# Mutating a minibinder against a YrhB domain-containing protein

Target, a YrhB domain-containing protein: MRRALLAAALAACAPLRAEEERMSGQSPRAPGPVRDRATAIAVAMEAVAAADPTTDWVPVEEATRERPFGWVVFYTTRAHRETGEPRFMKPGNGPVAVERAMGQVTMLPSAGNPDFVIGVFEAAWTERQRR

Starting binder: SPRMEAFIDMLKAALRKILRERDLSEKQKEKIRRRFRKLLKKLKKKLPEEVSQEEINEFMEEFHDIVYGNQ

Here is the predicted structure of the unmutated complex.
């Protein structure tokens, strides 16, 4: 129960309005393992697009981080990616965690320093592994 | 709200690991636990309501200050 709630909590912390209603814990591309960086980016961006289909979201692929649980994918608007101009940013949107084992996607909170938020997620993931 | 329950459970699990692994005195750990209980009260008041992303972000910042702030 607590481990299942933890996974659902991390998904619920994301700016996800449609994903919970559309699908229960499942990515459109991969119900099973995610084995590489490119797949993790694709899976993350599908979830981002589903959560806000009105914004032209693009990955910042070179910012993608690999962690023991899988990958953290960063994204922004296309206009911000192409121009660098802050007015095109949409603040308040944290990065996306993609777990290797089951392809689970979690939209992380935004909290100034992404290293802290990633660390909180990873700490909770680690506790789930200890069982 | 299931979203708030899941968020609370994530913070509890993370705190458990952090307190186990950091080299902190029992006094320091108890201060963190006391402040976390105050945060938990705020979060539990939000359980019956929809919680915005901005609110979740603010709660995460408060958690950061509890764990790593100089207080």

Every structure and change in binding described here is a computed prediction, not a measurement.

## Candidate 1: K17V and N57V

Weaker or stronger: the binder with K17V and N57V?

Result: Much weaker, by prediction, so the starting design remains the baseline. In binder helix 1, K17 lies against target A123, T126 and E127, and valine loses T126. In helix 3, N57 hydrogen-bonds to the backbone of target loop residues G92 and S110. Valine's side chain cannot form such bonds and instead meets target A111 as the binder repositions. Losing these bonds is a plausible cost, though neither mutation is tested alone.

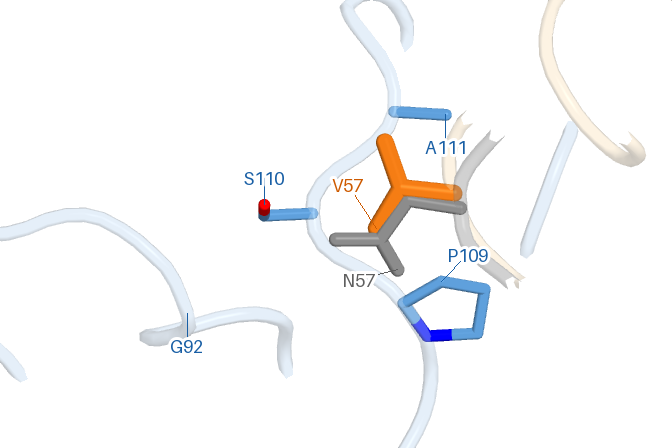
N57V near target G92, P109, S110 and A111, with the old side chain gray, the new one orange and target residues blue. Here and below, any dashes link polar atoms that lie close in one sampled model; the text counts only contacts that most of the models share.

## Candidate 2: N57R and M60W

Would N57R and M60W hurt how this binder sticks to the target?

Result: Yes, they are predicted to hurt badly, and the baseline stands. Binder M60, in helix 3, nestles among target P109, A111, F116 and V120. Tryptophan may be too bulky there, and arginine too long to reproduce N57's hydrogen bonds. The variant cannot be placed reliably, so its contacts are unknown.

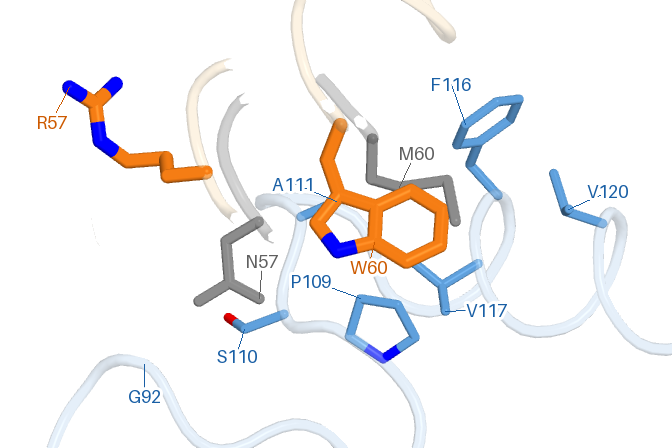
M60W and N57R laid onto the earlier design's pose, near target G92, P109, S110, A111, F116 and V120.

## Candidate 3: E61A

How would E61A change the binder's engagement with the target?

Result: It greatly strengthens predicted engagement, and E61A joins the baseline. In binder helix 3, E61 rests against target A111, whereas alanine only grazes it and the binder settles differently. Reduced contact does not itself explain the gain. Perhaps a long, charged side chain is costly beside this nonpolar loop residue, and trimming it lets the helix seat better.

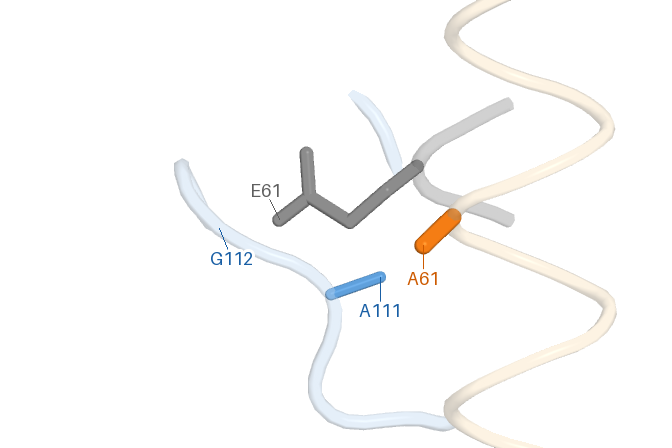
E61A beside target A111 and G112.

## Candidate 4: I56F and H64V

Is binding to the target diminished in the variant with I56F and H64V?

Result: Yes, predicted binding is sharply diminished, and neither mutation is kept. On binder helix 3, I56 touches target P109 and H64 touches target F116. The variant's placement is too uncertain to show new contacts. Phenylalanine might crowd the target loop, or valine might fall short of the aromatic ring that histidine reaches.

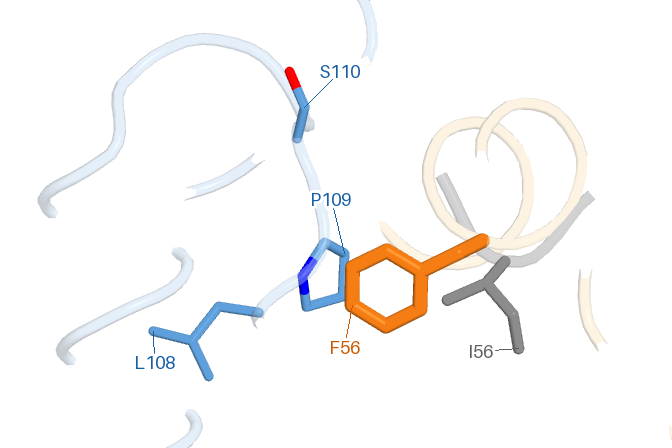
I56F laid onto the earlier design's pose, near target L108, P109 and S110.

## Candidate 5: K17T and I18M

Weaker or stronger: the binder with K17T and I18M?

Result: Stronger, as modelled, and both mutations join E61A in the baseline. Like the lysine it replaces, binder T17 contacts target A123 and T126, but it also hydrogen-bonds to the backbone of target A123 and E127. Binder I18 has no lasting contact, while the longer, flexible M18 reaches target V120 and A123.

As the binder adjusts, its A14 gains target A123 and A124, its R16 meets target E127, and its M10 leaves target A124. The hydrogen bonds, the added nonpolar packing or both could account for the gain.

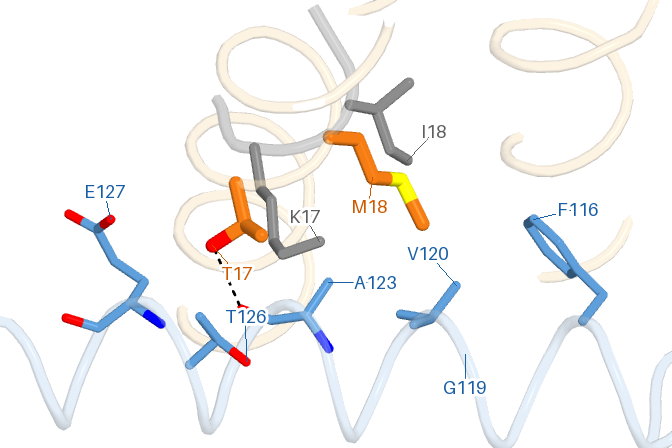
K17T and I18M beside target F116, G119, V120, A123, T126 and E127.

## Candidate 6: R3K

Would R3K hurt how this binder sticks to the target?

Result: Yes, it is expected to hurt, so R3 stays. In the starting design, this helix 1 residue hydrogen-bonds to the backbone of target C13 and A14. In the current baseline it has no consistent partner on the target, and neither does lysine. Both are positively charged, and the contacts do not explain the loss.

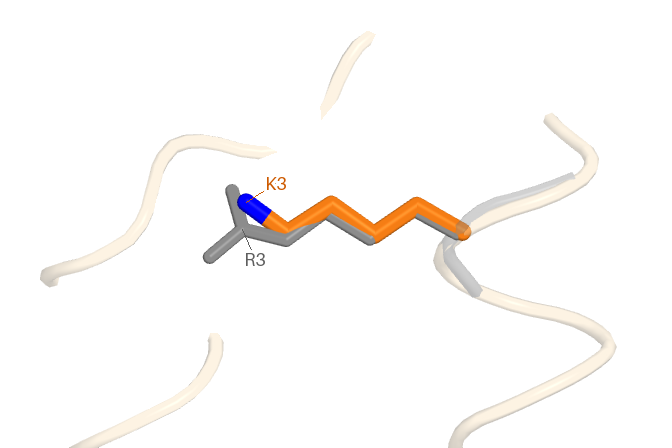
R3K, with the old binder laid onto the new pose and no target residue close enough to draw.

## Candidate 7: P2E

How would P2E change the binder's engagement with the target?

Result: It leaves predicted engagement about the same, and the baseline keeps P2. The binder moves, but neither proline nor glutamate holds on to the target from this spot at the start of helix 1. That fits a position contributing little to the interface.

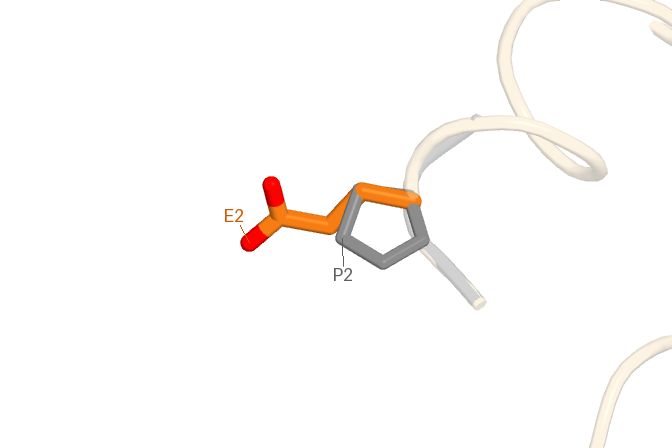
P2E, with the old binder laid onto the new pose and no target residue within drawing range.

## Candidate 8: K12Q

Is binding to the target diminished in the K12Q variant?

Result: Yes, it is diminished in the prediction, so K12 is retained. The mutation removes a positive charge from binder helix 1, but neither lysine nor glutamine makes sustained contact with the target. The contacts offer no explanation.

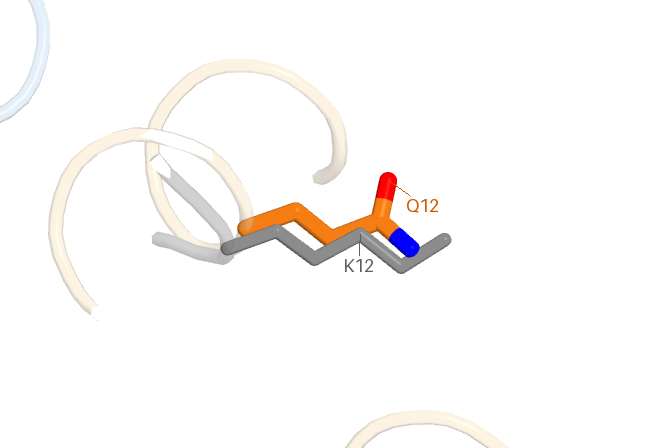
K12Q, with no target residue near enough to show.

## Candidate 9: N57Y and A61V

Weaker or stronger: the binder with N57Y and A61V?

Result: Predicted to be far weaker, leaving the baseline unchanged. Binder Y57 leans on target A111 in place of asparagine's hydrogen bonds to target G92 and S110, and binder V61 loses alanine's light touch on A111. In the altered arrangement, binder I56 and M60 leave target P109, and binder M10 leaves target F121. Either larger side chain could be unseating helix 3 from the loop.

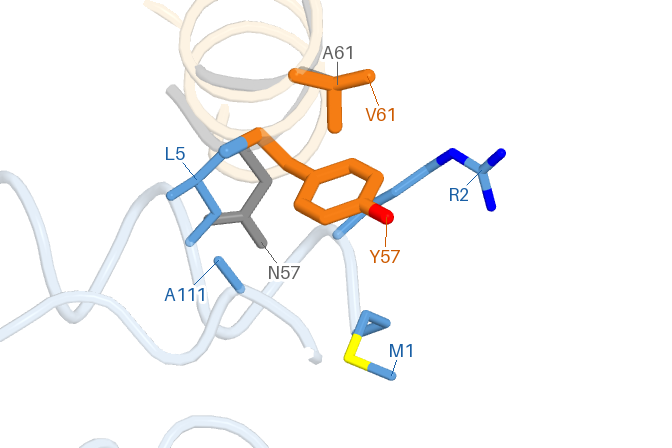
N57Y and A61V, with the old binder laid onto the new pose, near target M1, R2, L5 and A111.

## Candidate 10: A14Y and R20L

Would A14Y and R20L hurt how this binder sticks to the target?

Result: Yes, the predicted harm is large, and both are dropped. Binder A14 fits against V120, A123 and A124 on the target helix, while tyrosine spreads over target F116, G119, V120 and A123. Binder R20, also in helix 1, forms a salt bridge with target E127, but leucine finds no stable partner.

The binder is displaced, separating its R16 from target E127 and its T17 from target A123. Tyrosine may wedge the helices apart, and the missing salt bridge may also matter.

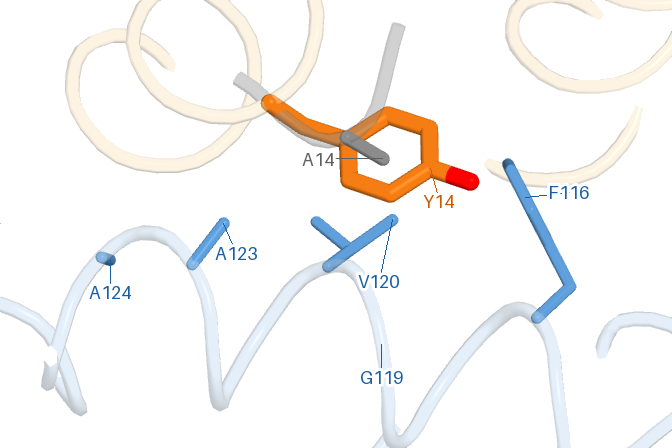
A14Y beside target F116, G119, V120, A123 and A124.

## Candidate 11: E21L and F63L

How would E21L and F63L change the binder's engagement with the target?

Result: They greatly weaken modelled engagement, so the baseline holds. Binder E21 only brushes target T126, and L21 loses even that. Binder F63, in helix 3, spans target F116 and V120, but L63 reaches only F116. As the binder reorients, its M10 loses target F121, and its N57 loses the hydrogen bond to target G92 and packing against S110. The aromatic ring may fill this hydrophobic patch better, though E21L could share the blame.

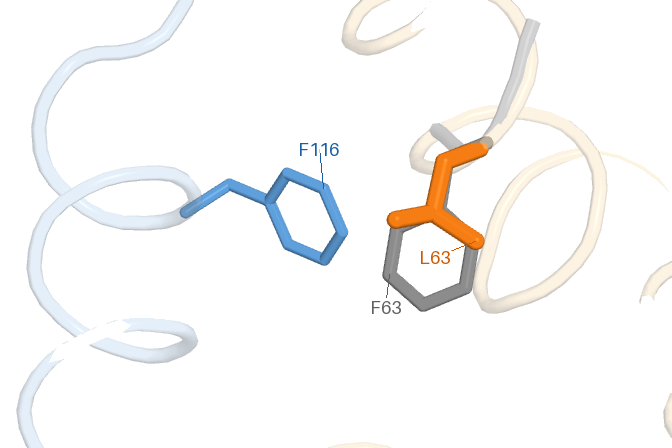
F63L near target F116, with the old binder laid onto the new pose.

## Candidate 12: A13V and N57V

Is binding to the target diminished in the variant with A13V and N57V?

Result: Yes, computed binding falls steeply, and neither mutation is adopted. Binder V13 keeps alanine's contacts with target A124 and E127, while V57 trades the hydrogen bonds to target G92 and S110 for contact with A111. The repositioned binder gains a hydrogen bond from T17 to target E127 and contact between M18 and target F116, but its M10 leaves target V120 and its M60 leaves target P109. The lost loop hydrogen bonds are again a likely cause, though not an isolated one.

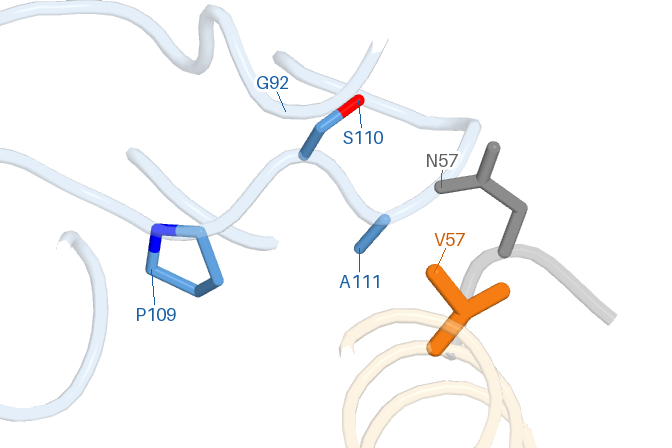
N57V beside target G92, P109, S110 and A111.

## Candidate 13: M10I and R20A

Weaker or stronger: the binder with M10I and R20A?

Result: Much weaker in the prediction, so the baseline is kept. Binder M10 lies against target V120 and F121, whereas isoleucine meets target C13, A14 and A124. Binder A20 cannot maintain the salt bridge to target E127.

In the new orientation, binder F7 reaches target C13 and binder M18 reaches target F116, but binder A14 loses target A123 and A124, and binder R16 loses target E127. The branched isoleucine, the lost charge or both may loosen helix 1 from the target helix.

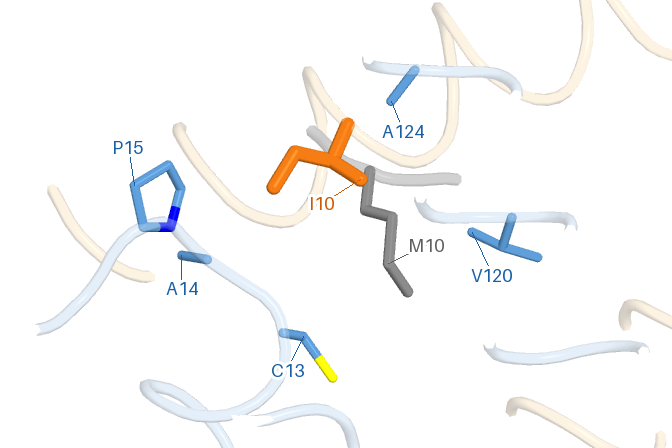
M10I, with the old binder laid onto the new pose, near target C13, A14, P15, V120 and A124.

## Candidate 14: A13G

Would A13G hurt how this binder sticks to the target?

Result: No, no real effect is predicted, and the baseline keeps A13. Alanine sits against target A124 and E127, while glycine only skims these and target A123. Binder M10 gains contact with target A124, which may make up for the missing methyl group.

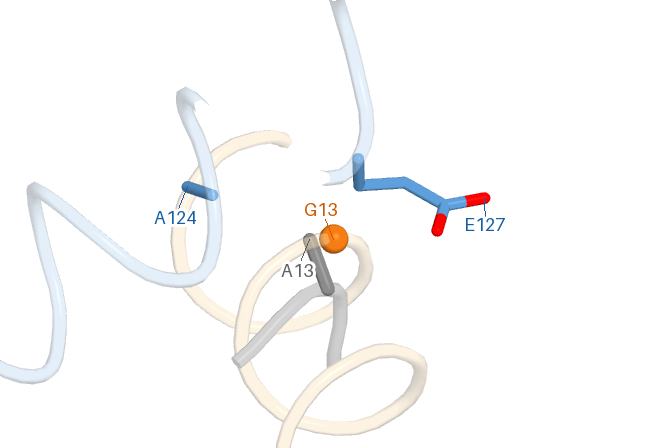
A13G beside target A124 and E127.

## Candidate 15: A13V and A14I

How would A13V and A14I change the binder's engagement with the target?

Result: They are expected to weaken it severely and are not carried forward. Binder A13 faces target A124 and E127, and binder A14 faces target V120, A123 and A124. No dependable arrangement emerges for the variant. Small side chains probably let the helices approach closely, which larger, branched ones could prevent.

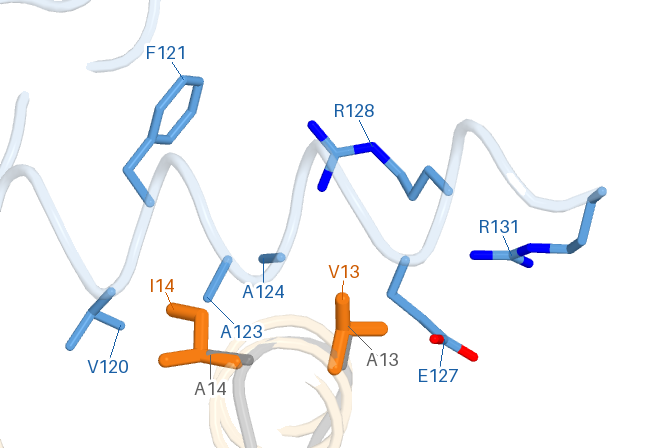
A14I and A13V laid onto the earlier design's pose, near target V120, F121, A123, A124 and E127.

## Candidate 16: R20Y

Is binding to the target diminished in the R20Y variant?

Result: Yes, predicted binding is greatly diminished, and R20 stays. Binder R20 pairs with target E127 and lies against target R130 despite their like charges. Tyrosine keeps the R130 contact but loses the salt bridge, and the binder moves. This single mutation suggests that the attraction to E127 outweighs any repulsion from R130, consistent with the candidates carrying R20L and R20A.

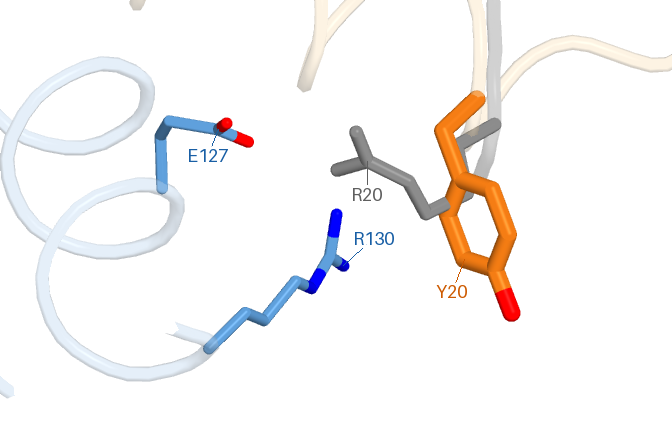
R20Y beside target E127 and R130.

## What this target wants from a binder

The best design carries K17T, I18M and E61A. It is predicted to bind far better than the starting binder, with a confidently modelled interface.

Final binder: SPRMEAFIDMLKAALRTMLRERDLSEKQKEKIRRRFRKLLKKLKKKLPEEVSQEEINEFMAEFHDIVYGNQ

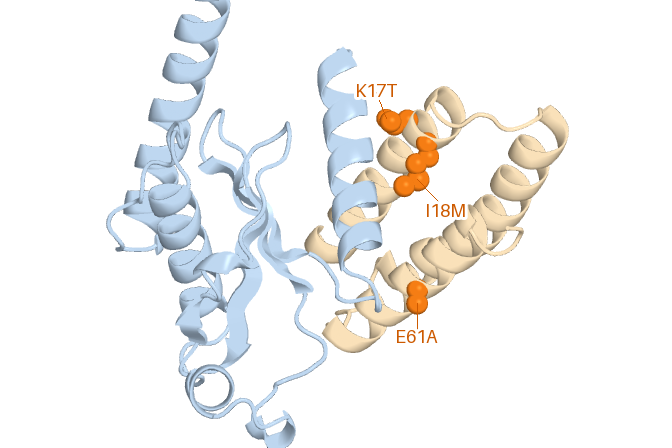
The whole final complex, with the target pale blue, the binder pale orange and side chains that differ from the start as orange spheres.

On binder helix 1, the predictions favor a close fit to the target helix: small residues at 13 and 14, flexible nonpolar methionines at 10 and 18 around target V120, and a hydrogen-bonding threonine at 17. The support for T17 and M18 comes only as a pair. At 20, they favor a positively charged arginine that reaches target E127.

On binder helix 3, they favor asparagine at 57 to bond with the backbone of target G92 and S110, and alanine over glutamate at 61. Nonpolar I56 and M60 cover target P109, while M60 and the rings of F63, H64 and Y68 gather around target F116.

The predictions argue against removing the salt bridge at binder position 20. From paired mutations, they also disfavor replacing N57, adding bulk at 14, 56 or 60, and removing the rings at 63 or 64. Even away from the interface they favor keeping binder R3 and K12, for reasons the contacts do not reveal.